Client: The target is a colicin D domain-containing protein from Enterobacterales: VIFVISDTKKNRETLTKFRDAIEEHLSDKDTVEKGTYRREKGSKVYFNPNTMNVVIIKSNGEFLSGWKINPDADNGRIYLETGEL

The starting nanobody, numbered sequentially, is: EVQLVESGGGLVEAGGSLRLSCVASGLDFDERAMAWFRQVPGQEREFVSHILPSGKKTYYADSVKGRFTISRDNAKNAMYLQMNELKPDDTAVYYCAARSGFGLRITYPENYAFWGQGTQVTVSS

Computed backbone of the complex, before any changes:
Amino acid sequence: VIFVISDTKKNRETLTKFRDAIEEHLSDKDTVEKGTYRREKGSKVYFNPNTMNVVIIKSNGEFLSGWKINPDADNGRIYLETGEL
Amino acid sequence: EVQLVESGGGLVEAGGSLRLSCVASGLDFDERAMAWFRQVPGQEREFVSHILPSGKKTYYADSVKGRFTISRDNAKNAMYLQMNELKPDDTAVYYCAARSGFGLRITYPENYAFWGQGTQVTVSS
């Protein structure tokens, strides 16, 4: 799953691909709710152990952020061990 | 105002085919994953199929895999369900549904905010 950060260009095709990636992550049978995200109260953290991707969804259902967890980095290891983001 | 309108239901003999349509208005259709559910009176709504916003990936309940095909045409704000090799057990009211936000468990009706009125499919033996 690839997440594009650029917001400077509005494009329906790009937005559709972005929404597809989020939905594909969330629809994967191996994706689980795991851990917490301290910077956004009420958010949900959805992690896929096969892709190592995490997606954060706000309590209102909006996408907040997503990235690939790096198990070799301290913050990635802490998340995998404790769920803390 | 969001509206989802199903059509294409009817009476068909077992082994036959039907094609359902769902036309949407009042929402950004190409931004949303869409689904079909069905319901028999006295039972909970049952997941049938789900399709990503682009249409590139589709998901099916085991009971319909290989027989039903979901598709969408974002230029027409429409979603379709091609139903082949119909069985009496497929008799139900079929509903189209649209997601309001992102969430886990595509098979759960509570994760869809917008629903059509339903179209009756009746399969006779």

Consultant: All structures and binding effects here are computed predictions, not measurements.

Client: The first change is Y108R, in the binder's CDR3, where Tyr108 has no stable target contact. Is it predicted to be affinity-enhancing, affinity-reducing or neutral?

Consultant: Neutral. Arginine makes no lasting contact either, which probably explains why. The starting sequence remains the working design.

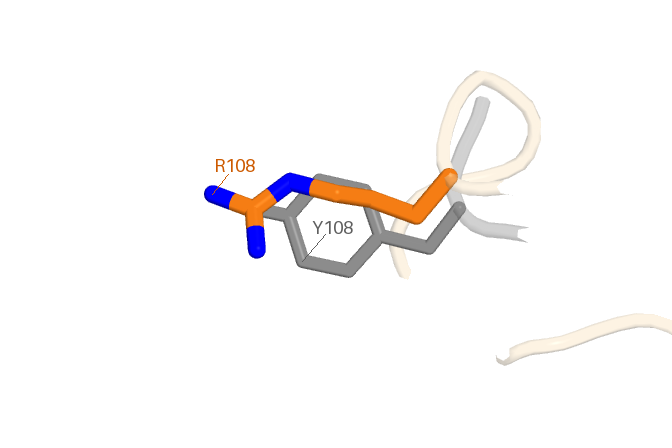
Y108R, with the old side chain gray and the new one orange; target residues, blue in close-ups, are too distant to appear here. These views use one predicted model apiece and draw its polar contacts as dashes; some don't hold up in repeat predictions, and the text doesn't count them.

Client: In CDR2, Lys57 rests against the target's Glu24 and forms a salt bridge with it. How does K57Y affect the predicted favourability of binding?

Consultant: It goes down, and the binder can no longer be placed reliably. Uncharged tyrosine cannot replace the salt bridge, a likely cause. Lys57 stays.

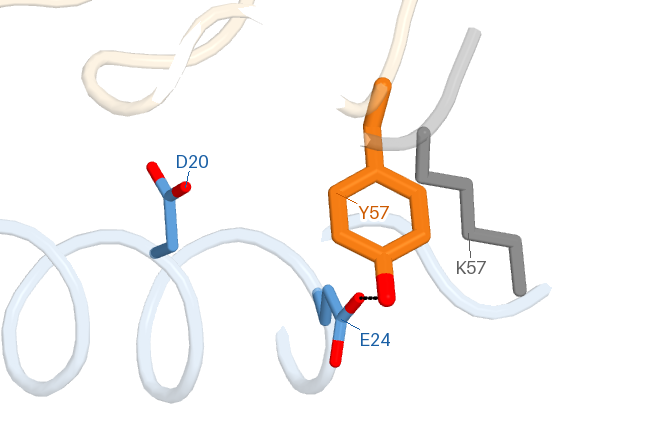
K57Y with target Asp20 and Glu24.

Client: Next come D28E, S54Y and Y59N together. The binder's Asp28, in CDR1, lacks stable contacts; in CDR2, Ser54 hydrogen-bonds to target Asp20 and Tyr59 leans on target Ser27. Is this an improvement over the working design?

Consultant: No, it's a predicted step backward, with no dependable binding arrangement. Lost hydrogen bonding may contribute, but this design cannot separate the changes. None is kept.

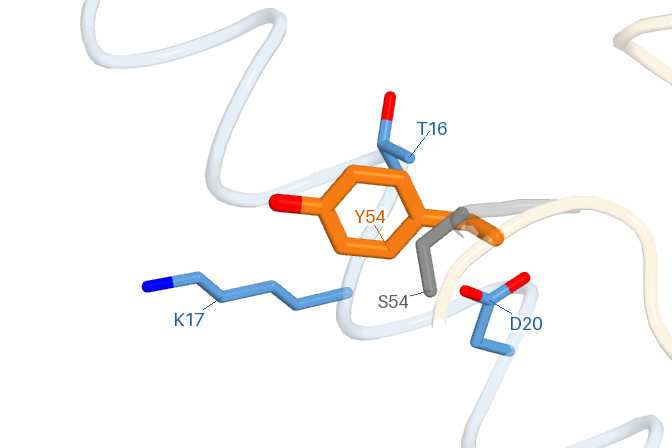
S54Y with target Thr16, Lys17 and Asp20.

Client: S54R, F102V and L104G replace that serine and two CDR3 residues. Phe102 nestles among target Ile22, Glu23, Leu26, Ile57 and Phe63, with a backbone hydrogen bond to Gly61. Leu104 meets target Leu26, Thr31 and Tyr46. Is predicted binding diminished?

Consultant: Yes, diminished, and the placement becomes uncertain. Valine and glycine plausibly leave the hydrophobic patch poorly covered, although S54R could also be responsible. All are dropped.

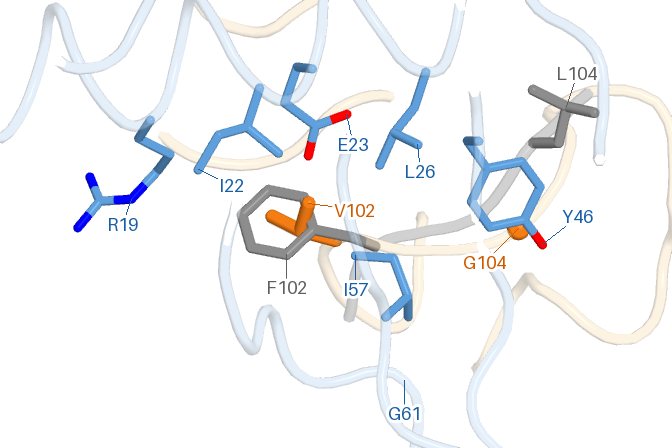
F102V and L104G with target residues including Ile22, Leu26, Tyr46 and Ile57.

Client: E31D shortens CDR1's Glu31, which touches target Arg19 and forms a salt bridge with it. How would you classify its expected effect on affinity?

Consultant: Neutral. Aspartate preserves both interactions, suggesting that either acidic side chain can reach. Glu31 stays.

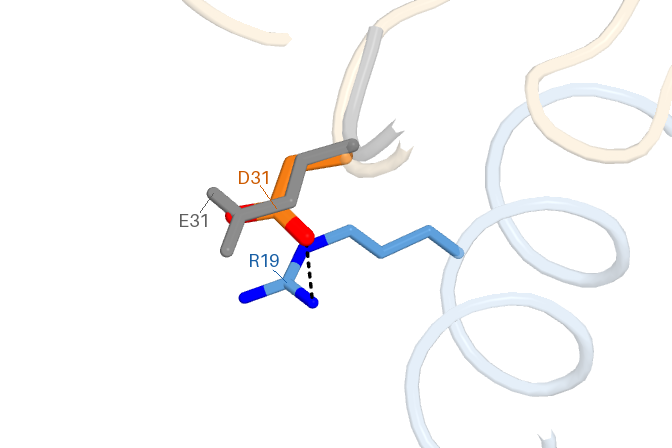
E31D with target Arg19.

Client: How does S54Y alone, replacing the serine hydrogen-bonded to target Asp20, affect the computed favourability of binding?

Consultant: It goes down, with no trustworthy model of the complex. The small serine probably fits against Asp20 where a bulky ring cannot. This change could by itself explain the earlier setback that included it, and Ser54 stays.

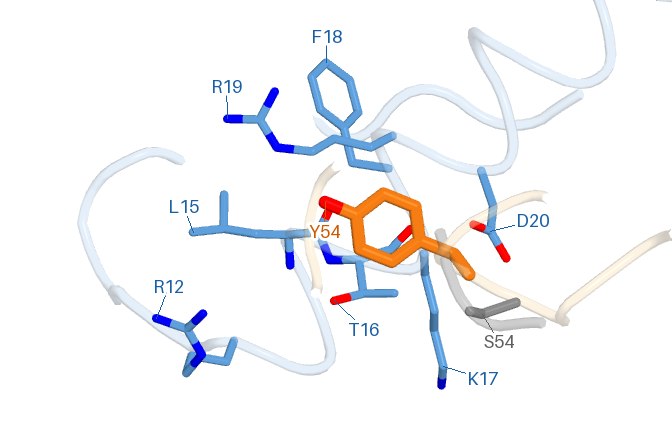
S54Y laid onto the earlier design's pose, with target residues including Thr16, Arg19 and Asp20.

Client: CDR3's Gly101 only grazes target Glu23 and Gly61. Is G101N an improvement?

Consultant: No, it's predicted to be on par. Asparagine settles against target Gly61, while the binder's Phe102 loses contact with target Glu23. These effects may cancel, and the change isn't kept.

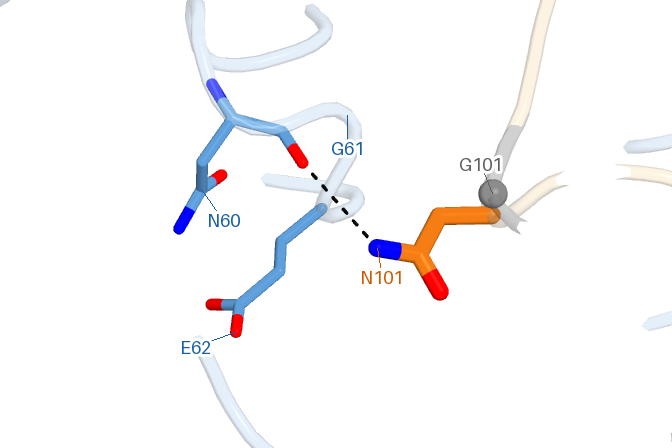
G101N with target Asn60, Gly61 and Glu62.

Client: Arg99, also in CDR3, forms a salt bridge with target Glu23. Is modelled binding diminished by R99S?

Consultant: Yes, diminished, and no convincing arrangement emerges. Serine is short and uncharged, so losing the charge pair is the likely reason. Arg99 stays.

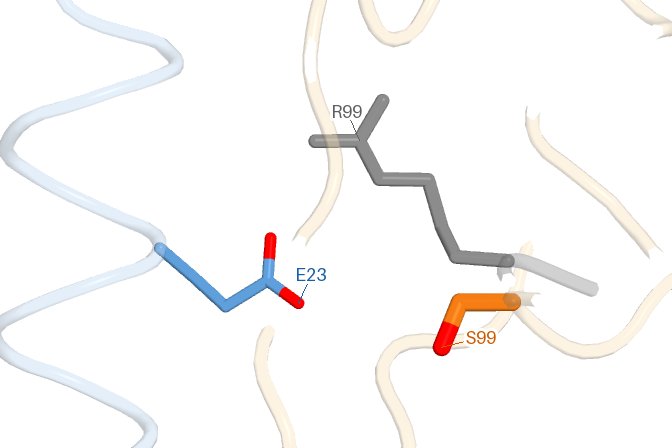
R99S with target Glu23.

Client: F102W enlarges the ring lying in the target's hydrophobic patch around Ile22 and Leu26. Is that expected to enhance affinity, reduce it or be neutral?

Consultant: It's neutral. Tryptophan keeps the old contacts and adds target Arg19 and Glu62, while the binder's His50 gains a hydrogen bond to target Glu23. There seems to be room for the ring, but the extra contacts bring no clear benefit. Phe102 stays.

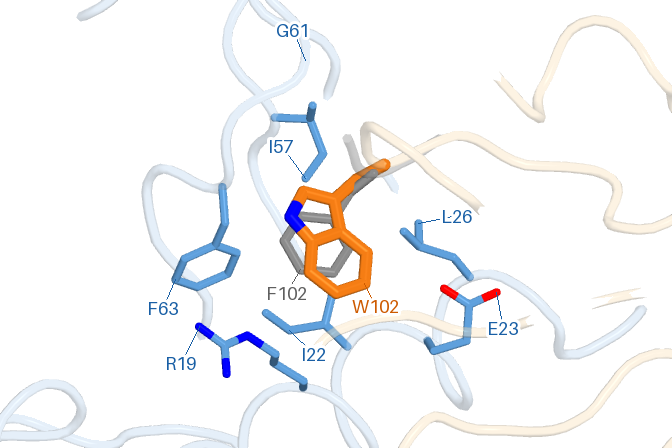
F102W with target residues including Arg19, Ile22, Leu26 and Phe63.

Client: Is D28P, at the CDR1 aspartate with no stable target contact, an improvement?

Consultant: No, the prediction is level. Proline doesn't engage the target either, although the binder's Phe102 now reaches target Arg19. The loop apparently tolerates a stiffer residue, but it isn't carried forward.

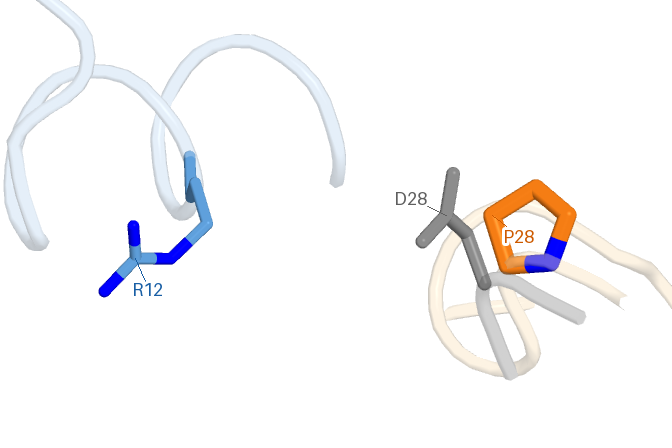
D28P with target Arg12.

Client: Thr107 in CDR3 also lacks a persistent contact. Does T107I diminish predicted binding?

Consultant: No, it is undiminished, but no better. Isoleucine finds no target partner, so its added hydrophobic surface probably goes unused. Thr107 stays.

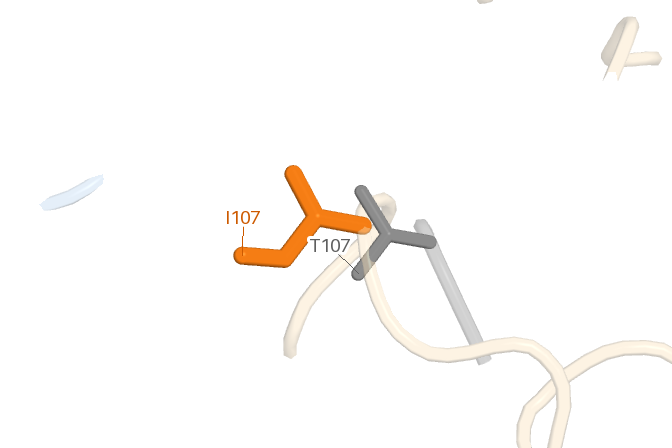
T107I, with no target residue near enough to draw.

Client: CDR1's Asp30 just brushes target Thr16. Which class does D30S fall into for predicted affinity?

Consultant: Neutral. Serine makes the same glancing contact, suggesting that this position contributes little. The working design is unchanged.

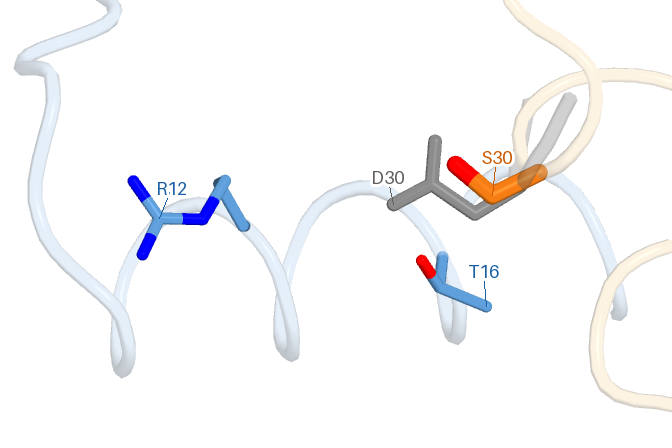
D30S with target Arg12 and Thr16.

Client: Gly103 in CDR3 has only marginal contact with target Leu26. How does G103R affect the computed favourability of binding?

Consultant: It goes up greatly, and this becomes the working design. Arg103 itself only skims target Leu26 and Gly61. However, the binder's Arg105 gains a backbone-to-backbone hydrogen bond with target Leu26 and a hydrogen bond to the backbone of target Thr31. The benefit may be indirect: replacing flexible glycine could favour a loop shape that allows these bonds.

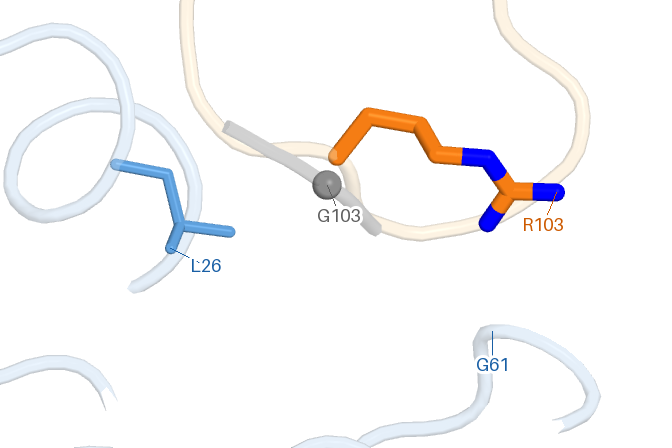
G103R with target Leu26 and Gly61.

Client: With Arg103 in place, Phe102 still occupies the hydrophobic patch and bonds to target Gly61. Is F102W an improvement here?

Consultant: No, it's computed to be on par. Tryptophan again adds target Arg19 and Glu62, but loses the Gly61 bond. The binder's His50 and Arg99 gain interactions with target Glu23, and its Leu52 with target Glu24. Gains and losses may balance, and the change is set aside.

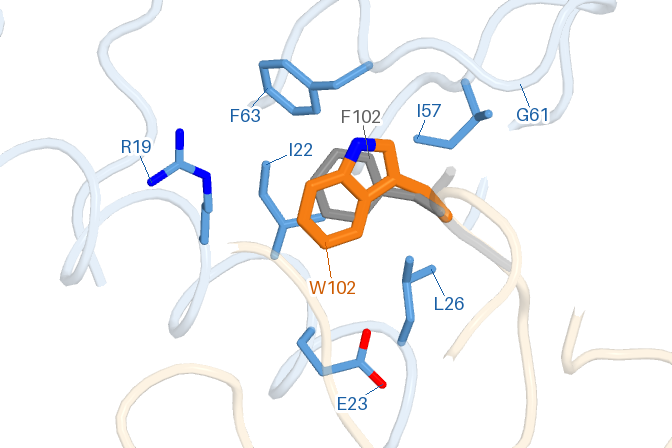
F102W with target residues including Arg19, Glu23, Ile57 and Gly61.

Client: Now consider S54D, G101P and L104M together. Ser54 bonds to target Asp20, Gly101 grazes target Glu23 and Gly61, and Leu104 lies against target Leu26, Thr31 and Tyr46. Is predicted binding diminished?

Consultant: Yes, greatly, and the binder has no reliable placement. Aspartate might repel Asp20, proline might distort CDR3, and methionine might fit less well, but the blame cannot be divided. None is kept.

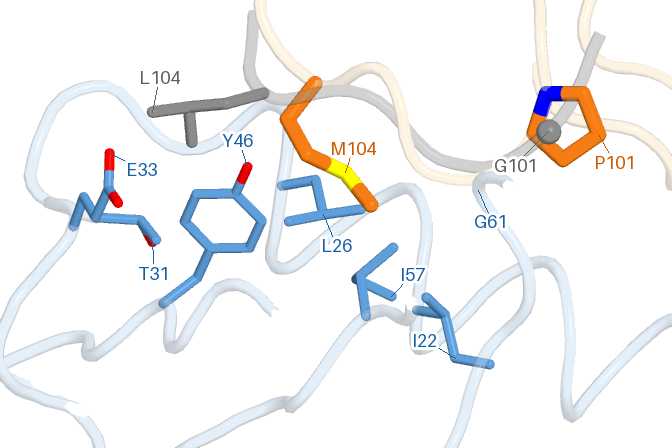
L104M and G101P laid onto the earlier design's pose, with target residues including Leu26, Thr31, Tyr46 and Gly61.

Client: F102Y adds a hydroxyl to the ring contacting target Ile22, Glu23, Leu26, Ile57 and Phe63. How would you classify it?

Consultant: Affinity-enhancing in the prediction, so it joins the working design. Tyrosine keeps those contacts and the backbone bond to target Gly61, while the binder's Asp30 loses a salt bridge with target Arg12. The contacts don't explain the gain.

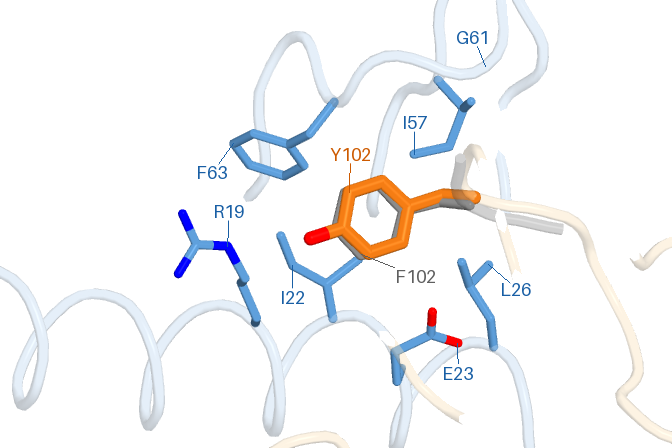
F102Y with target residues including Ile22, Leu26, Ile57 and Phe63.

Client: L52F, Y59D and A113G come together. In CDR2, Leu52 touches target Asp20 and Glu23, and Tyr59 touches target Ser27; CDR3's Ala113 has no stable contact. What happens to the predicted favourability of binding?

Consultant: It goes up, and all three are carried forward. Phe52 keeps leucine's contacts and adds target Glu24, while Asp59 and Gly113 make no lasting contact. The binder's His50 now touches and hydrogen-bonds to target Glu23. Its Lys57 loses close packing with target Glu24, as does its Tyr102 with target Glu23. Broader coverage of the helix by Phe52 may help, but no single change can be credited.

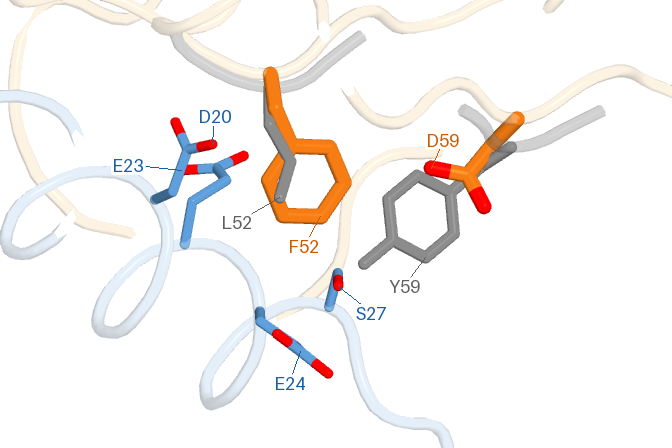
L52F and Y59D with target Asp20, Glu23, Glu24 and Ser27.

Client: Lys56 in CDR2 has no persistent target contact. Is K56E an improvement over the working design?

Consultant: No, it's predicted to be on par. Glutamate brings a like charge near target Asp20 with no evident cost, perhaps because water screens it. Lys56 stays.

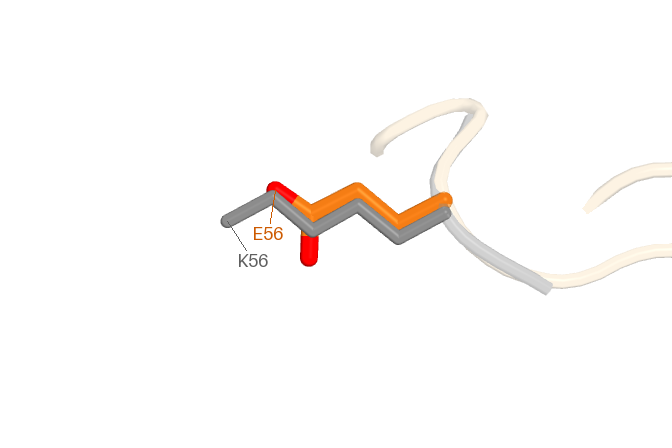
K56E, with no target residue drawn.

Client: Which design is best overall?

Consultant: The one carrying L52F, Y59D, F102Y, G103R and A113G, which is predicted to bind far better than the start, with a confidently modelled interface: EVQLVESGGGLVEAGGSLRLSCVASGLDFDERAMAWFRQVPGQEREFVSHIFPSGKKTDYADSVKGRFTISRDNAKNAMYLQMNELKPDDTAVYYCAARSGYRLRITYPENYGFWGQGTQVTVSS

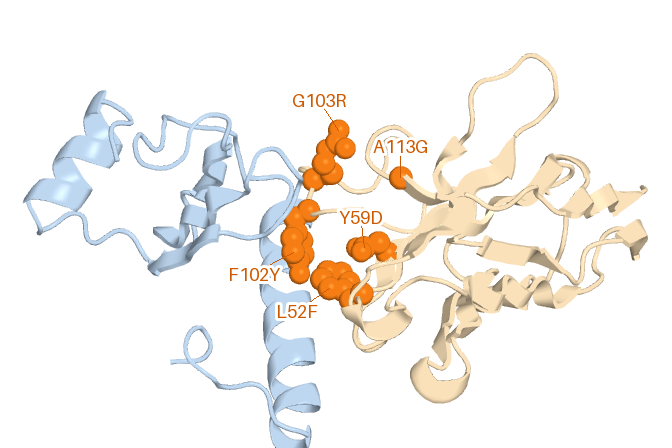
The whole final complex, with the target pale blue, the binder pale orange and side chains that differ from the start as orange spheres.

Client: What does this target want from a binder?

Consultant: Along the target's acidic helix face, the predictions favour positive charges and hydrogen-bond donors: the binder's Arg99 and His50 for target Glu23, Lys57 for target Glu24, and a small Ser54 for target Asp20. The binder's Ala33, Phe52 and Pro53 cover this helix, and either acidic residue at position 31 pairs with target Arg19.

At the hydrophobic patch, they favour an aromatic residue at binder position 102, with tyrosine the best tried, beside Leu104 and Ile106. They also favour arginine over glycine at 103, possibly because it helps the binder's Arg105 bond to the target's backbone.

They argue against removing the charge at binder position 57 or 99, or putting a bulky ring at 54. Shrinking 102 and 104 also looks risky, though that evidence comes from combined changes. Single changes at positions without target contact make little predicted difference, and extra contacts alone need not improve a design.